# Side-chain replacements in a nanobody against an SseB family protein

The target is an SseB family protein from Streptacidiphilus, and the sequence used may represent a single domain of it.

Target sequence: MYAGRTAPGCLMDTFRRAVLLCPTEDREPLAVDDRGITWLLAFTTPAALARWAVARGDGAAPWEFARIDGARLLDVAAPEAGSPCGVAVDVGSDRPLLLPPVRGIVPDRVAVDEKNGAIAARRRVGL

Starting nanobody (VHH): QVQLQESGGGLVQPGGSLRLSCAASGTLSDIYGIGWYRQAPGKERELVASIFLSRFIFYAESVEGRFTISRDNVKNTLYLQMNSLKPEDTAMYYCRDYNSGSWGQGTQVTVSS

The two are predicted to dock like this:
Amino acid sequence: MYAGRTAPGCLMDTFRRAVLLCPTEDREPLAVDDRGITWLLAFTTPAALARWAVARGDGAAPWEFARIDGARLLDVAAPEAGSPCGVAVDVGSDRPLLLPPVRGIVPDRVAVDEKNGAIAARRRVGL
Amino acid sequence: QVQLQESGGGLVQPGGSLRLSCAASGTLSDIYGIGWYRQAPGKERELVASIFLSRFIFYAESVEGRFTISRDNVKNTLYLQMNSLKPEDTAMYYCRDYNSGSWGQGTQVTVSS
């Protein structure tokens, strides 16, 4: 499923092969922090990116972005954040998708489940 | 598991206002995405408004400018302020937690003259 739910394995394969548009500022991927988790922003289409940019009120200036495949976002970018880090896809739309930093989504060495998971990084049985 | 309880519905005249509440038991502070949906008789359930990661807000075109979604972290409650209500806003309103997929039981809003 979508709209903020963790995706099943076949959707994960599709995401990992997809090329995402990731806005940057000063050559760094944009992220937001929420309750101890860093969320890298990624967009599936130029229209989704543009909608987000307009909603911020920054639509007059062109946004720089990088094209990054989903596997690299999950296996390289998120682990390099230095904190628990997931990917938030198509935020500001009617169909956002959260990919939290848990086992099965990010490499185990940076996953937060099975610790004292106070950040709602719940046991992955339901994710 | 998050359990959701809507309240605040009722009967109101056109042009009136209502504030819906969605109280959660358990881990509402862990809800990164939540939306308000509505279903009028004979129609499909439709997304009205959502807030994601406490800051990314979406409104359906039919309610933009009239409805406002907000959150009270102290009360562990999300709100939908509905102003300038119209008869076409009549529906059962549900909140949904996107992380768990849970729905509330709904609260009825009726706008009639």

The starting site combines hydrophobic strand residues of the target (V32, W39, L41, L98) with polar D34 and R35 and the stretch from V91 to P96. Numbering is sequential along each chain and follows no antibody scheme. All structures and binding effects described here are computed, not measured. Each candidate is made from and compared with the template, the best design up to that point.

## 1. Candidate I31V

Binder I31, in CDR1, hydrogen-bonds through its backbone to target R35. The candidate underperforms in silico and yields no reliable pose. A backbone bond does not explain why a shorter side chain should matter.

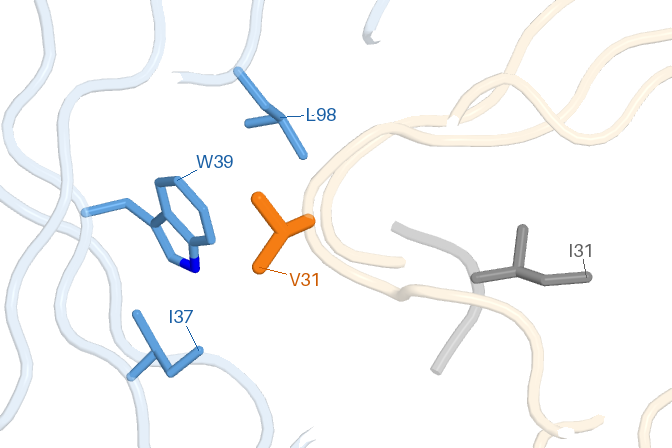
I31V superimposed near target I37, W39 and L98, with the old side chain gray, the new one orange and target residues blue. Throughout, dashed lines are the polar contacts of just the one model drawn; the text counts only contacts that most of the models share.

## 2. Candidate I31E

The same isoleucine, with its backbone bond to target R35, becomes glutamate. This is predicted to impair binding, and the binder cannot be placed with confidence. A charge may be poorly suited to the hydrophobic target surface nearby.

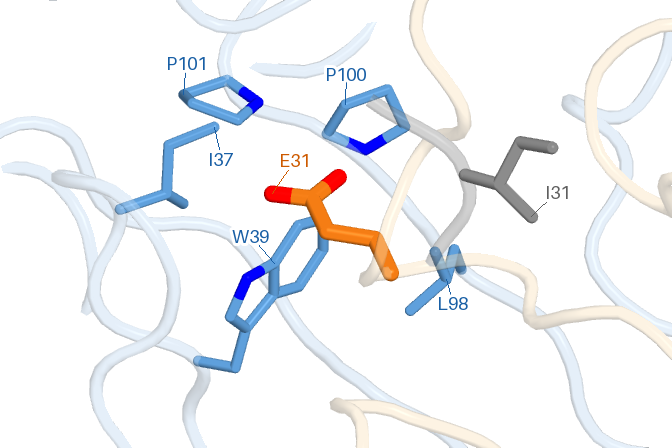
I31E superimposed near target I37, W39, L98, P100 and P101.

## 3. Candidate T27S

Binder T27, in CDR1, has no persistent contact with the target. Serine gives a predicted gain and enters the template. It makes no stable contact either, so the interface offers no explanation.

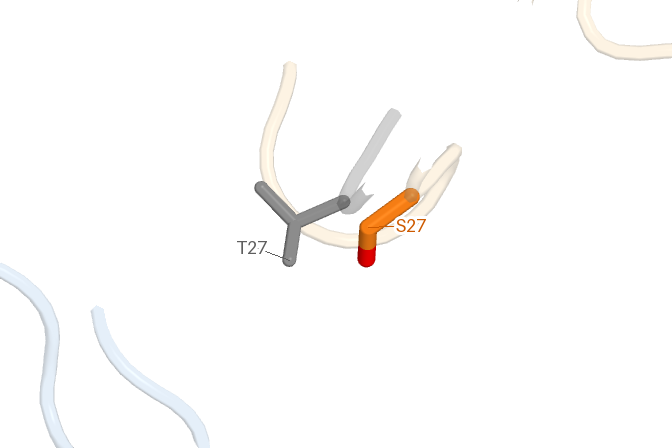
T27S, with no target residue close enough to draw.

## 4. Candidate N99W

Binder N99, in CDR3, only grazes target A3 and G4. The modelled interaction gets much stronger, and the replacement is carried forward.

The pose shifts, and W99 packs against target I37, W39, P100, P101, V102 and V112. Binder Y32 gains a hydrogen bond to the target R35 backbone, binder L47 reaches target P96, and binder F52 reaches target V91, while binder L53 leaves target D34 and L98. The broad indole ring probably buries a hydrophobic patch that the small, polar asparagine leaves uncovered.

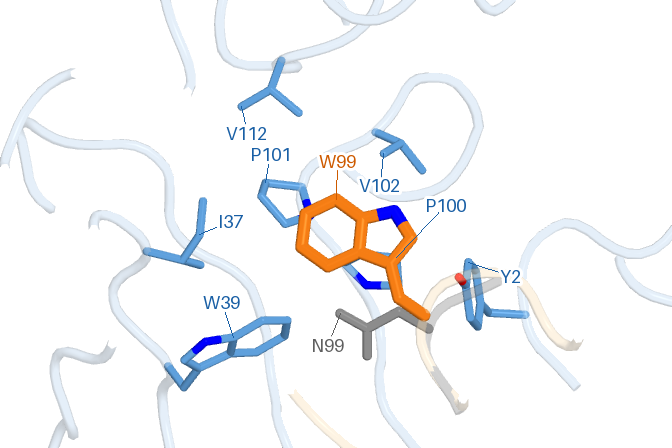
N99W superimposed near target I37, W39, P100, P101, V102 and V112.

## 5. Candidate L53G

Binder L53, in CDR2, rests against target V32 and W39. A large predicted loss follows, with no dependable pose. Glycine presumably removes that hydrophobic packing and may also loosen the loop.

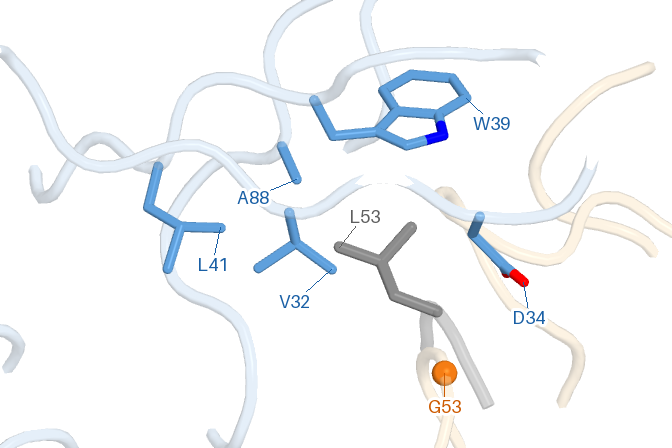
L53G superimposed near target V32, W39 and L41.

## 6. Candidate Y32R+F58V

Binder Y32 (CDR1) lies against target D34, R35, I37 and W39 and hydrogen-bonds to the R35 backbone. Binder F58 (CDR2) covers target G92, S93 and D94. The pair underperforms badly in silico, leaving the pose unresolved. Losing either ring could cost packing, and the new arginine might repel target R35, but the effects cannot be separated.

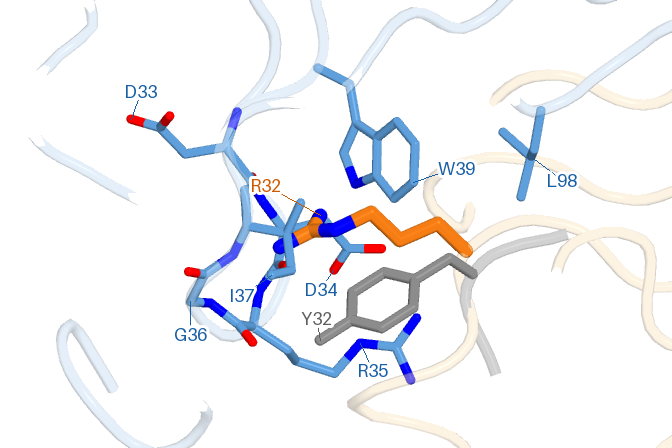
Y32R superimposed near target D34, R35, I37 and W39.

## 7. Candidate Y98M

Binder Y98, in CDR3, contacts target P96 and L98. Methionine is predicted to impair binding severely.

M98 retains only target P96. Binder Y32 and L53 now touch target L98, but Y32 loses target I37 and its bond to the R35 backbone. A flat ring may be needed here to keep the neighboring contacts in register.

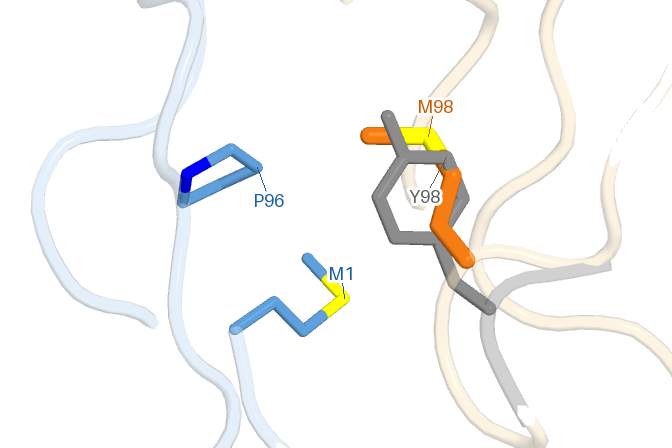
Y98M superimposed near target M1 and P96.

## 8. Candidate R55L+D97E

Binder R55 (CDR2) packs against target V32, whereas binder D97 (CDR3) has no lasting target contact. Together, the replacements make the modelled interaction much weaker. L55 merely brushes target V32, and E97 remains out of steady contact. Reduced packing at position 55 is a plausible cause, although neither replacement is isolated.

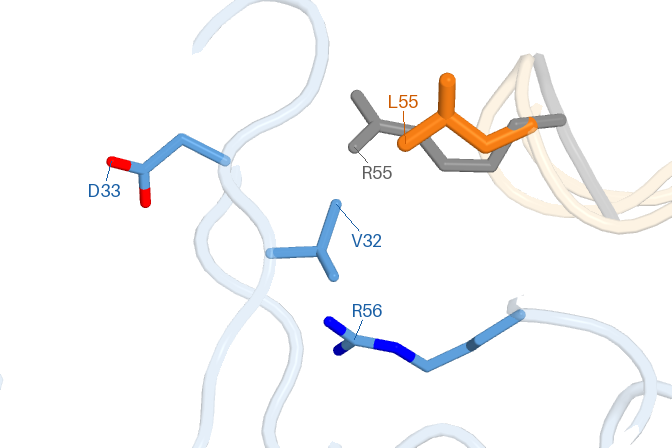
R55L near target V32, D33 and R56.

## 9. Candidate S100Y

Binder S100, in CDR3, does not consistently touch the target. Predicted binding is essentially unchanged, and the template keeps serine. Tyrosine finds no stable partner either, which suggests that an added ring helps little without a surface to lie on.

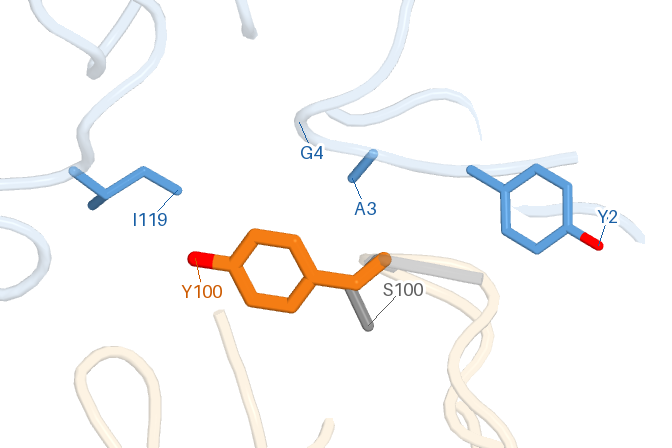
S100Y near target Y2, A3, G4 and I119.

## 10. Candidate S54G

Binder S54, in CDR2, forms a hydrogen bond with target D34. The result is a large predicted loss.

G54 holds no steady contact, and the pose moves. Binder L47 loses target P96, and binder W99 loses target P101 and V102. The small hydroxyl therefore seems to help position the whole binder, though glycine's flexibility may also contribute.

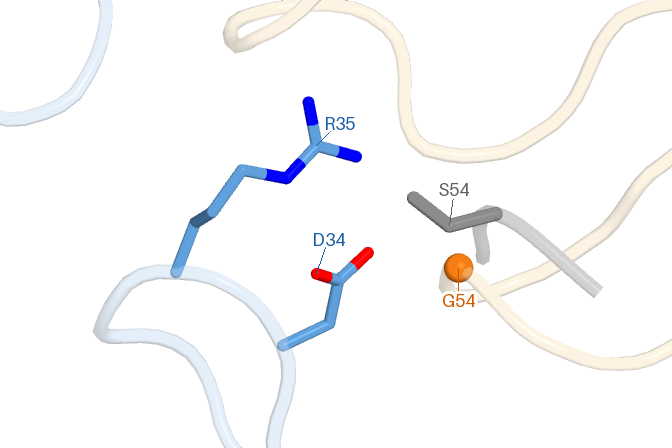
S54G near target D34 and R35.

## 11. Candidate R55I

Binder R55, which lies against target V32, is now replaced alone. The candidate strongly underperforms in silico. I55 makes only glancing contact with target V32 and R56. As with leucine, a shorter, purely hydrophobic side chain seems a poor substitute for arginine, whose long stem can pack while its tip stays in polar surroundings.

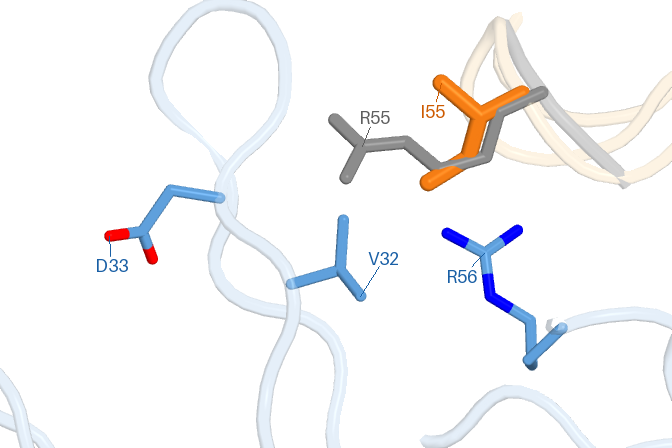
R55I near target V32, D33 and R56.

## 12. Candidate I31F+Y98F

Binder I31 bonds through its backbone to target R35, and binder Y98 packs against target P96 and L98. The pair is predicted to improve binding, and both replacements join the template.

F31 and F98 keep the same contacts, so the tyrosine hydroxyl appears dispensable. The contacts do not account for the gain, and neither replacement can be credited alone.

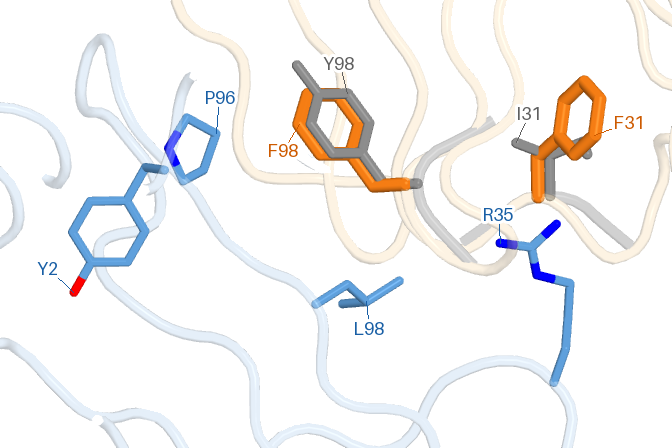
I31F+Y98F near target Y2, R35, P96 and L98.

## 13. Candidate L53R

Arginine takes the place of binder L53, which contacts target V32 and W39. The modelled interaction gets far weaker, and no trustworthy pose emerges. A long, charged side chain is probably hard to accommodate on this hydrophobic surface.

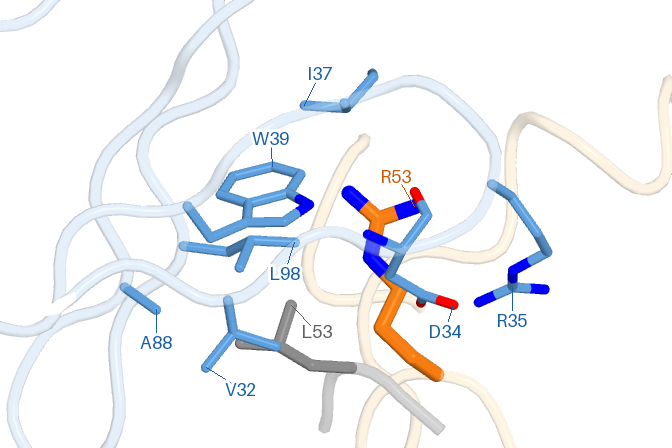
L53R superimposed near target V32, D34, R35 and W39.

## 14. Candidate L53G+F58L

Binder L53 touches target V32 and W39, and binder F58 lies along target R51, G92, S93 and D94. The predicted loss is large, and the placement of the binder is uncertain. L53G alone behaves similarly in an earlier template, so little can be concluded about F58L.

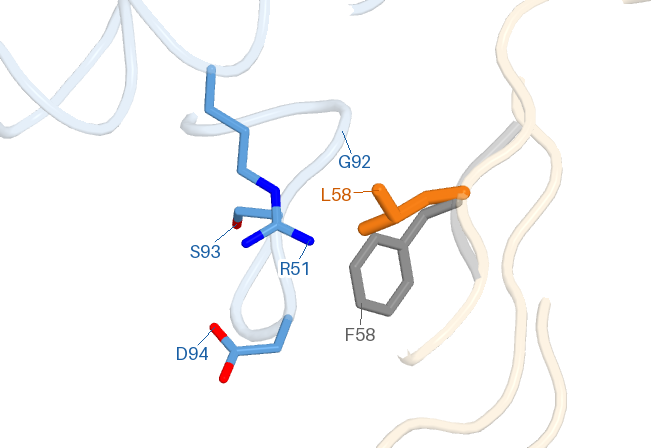
F58L superimposed near target R51, G92, S93 and D94.

## 15. Candidate W99V

Binder W99 spans target I37, W39, P100, P101, V102 and V112. Valine underperforms in silico. In a shifted pose, it packs only against target P100 and I119. It remains hydrophobic but is apparently too small to cover the patch.

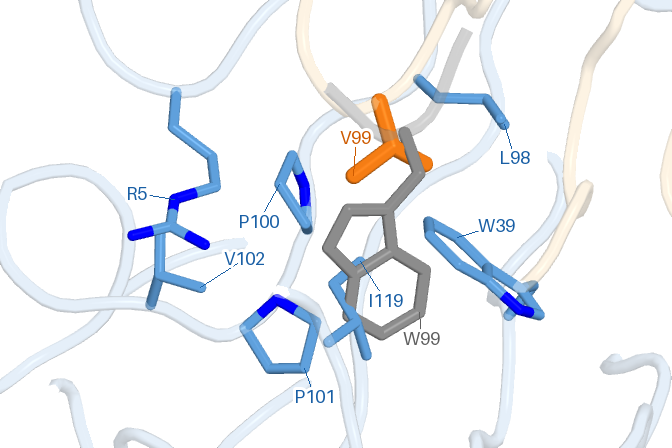
W99V near target W39, P100, P101, V102 and I119.

## 16. Candidate F52H+L53I

In CDR2, binder F52 contacts target V91, P96 and L98, and binder L53 contacts target V32 and W39. The combination is predicted to impair binding greatly and gives no convincing pose. Histidine brings polarity to a nonpolar surface, and isoleucine branches closer to the backbone than leucine. Either or both could be responsible.

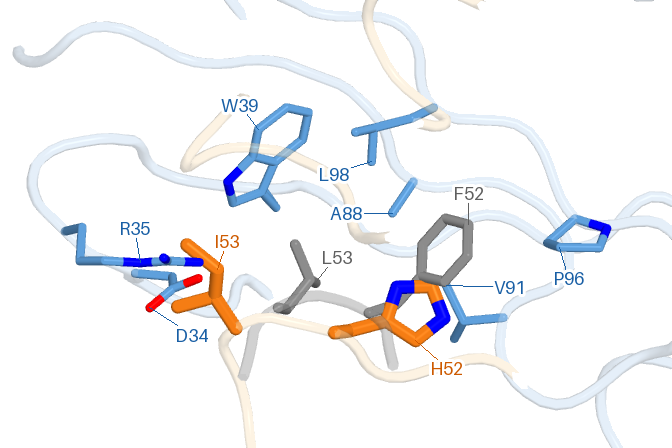
F52H+L53I superimposed near target W39, V91, P96 and L98.

## 17. Candidate F98W

Binder F98 sits against target P96 and L98. With tryptophan, the modelled interaction becomes much weaker.

The pose changes, and W98 touches target M1 and P96 but not L98. Binder Y32 moves onto target L98, giving up D34, I37 and its bond to the R35 backbone. The rearrangement resembles that with methionine, suggesting that this position suits a six-membered ring specifically.

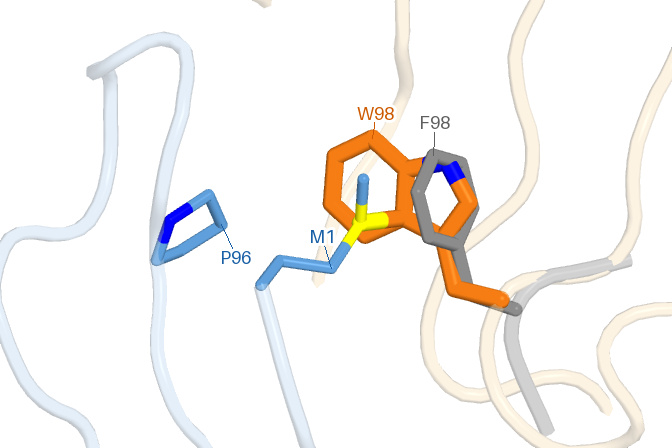
F98W superimposed near target M1 and P96.

## 18. Candidate W99N

Binder W99, which covers the target patch from I37 and W39 to V112, reverts to the starting asparagine. This brings a large predicted loss.

N99 only skims target Y2, and the pose shifts. Binder Y32 loses target I37 and its bond to the R35 backbone, binder L47 loses target P96, and binder L53 returns to target D34 and L98. This largely reverses candidate 4, supporting the view that tryptophan anchors the pose.

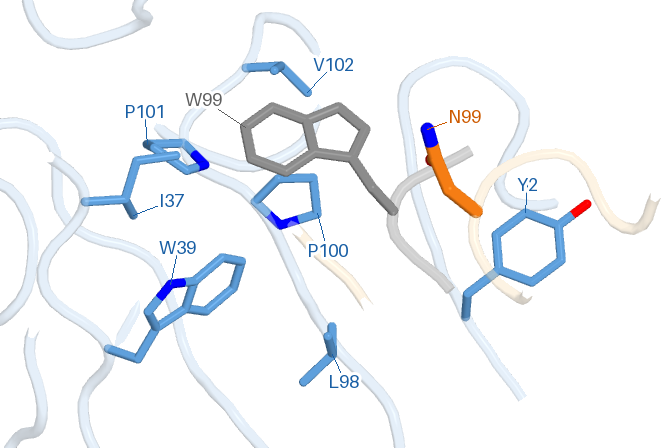
W99N near target Y2, I37, W39, P100, P101 and V102.

## Final design and what the target favors

The best design is candidate 12, which carries T27S+I31F+Y98F+N99W. It far outperforms the starting nanobody in silico, and its interface is predicted with confidence.

Final sequence: QVQLQESGGGLVQPGGSLRLSCAASGSLSDFYGIGWYRQAPGKERELVASIFLSRFIFYAESVEGRFTISRDNVKNTLYLQMNSLKPEDTAMYYCRDFWSGSWGQGTQVTVSS

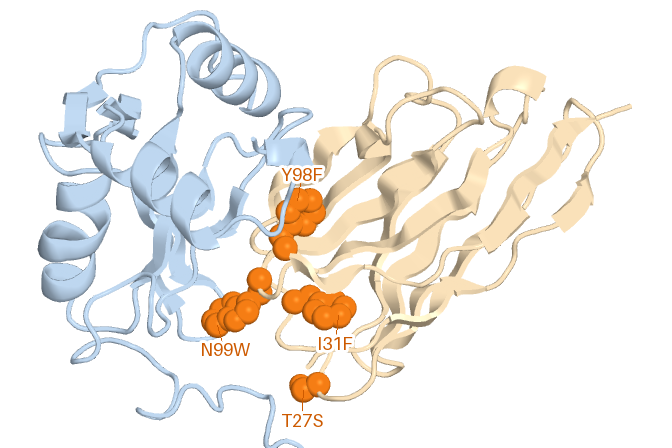
The final complex, with the target pale blue, the binder pale orange and side chains that differ from the start as orange spheres.

The predictions favor a large aromatic at binder position 99, where tryptophan covers target I37, W39, P100 to V102 and V112. At binder position 98 they favor phenylalanine or tyrosine against target P96 and L98. In CDR2 they favor leucine at 53 against target V32 and W39, serine at 54 bonding to target D34 and R35, and arginine at 55, which packs on target V32 and, in the final model, bonds to the D33 backbone.

Binder Y32, F52 and F58 provide further aromatic packing, but are replaced only in pairs of changes, so their individual importance is uncertain. Binder F56, against target V32, L41, W52 and V91, is untested, as are the framework residues L47, against target D94 and P96, and R71, near the like charge of target R35. Binder S27 and F31 are retained without a clear structural explanation.

On the binder, the predictions argue against valine or glutamate at 31, glycine at 53 or 54, arginine at 53, branched aliphatic residues at 55, methionine or tryptophan at 98, and small side chains at 99.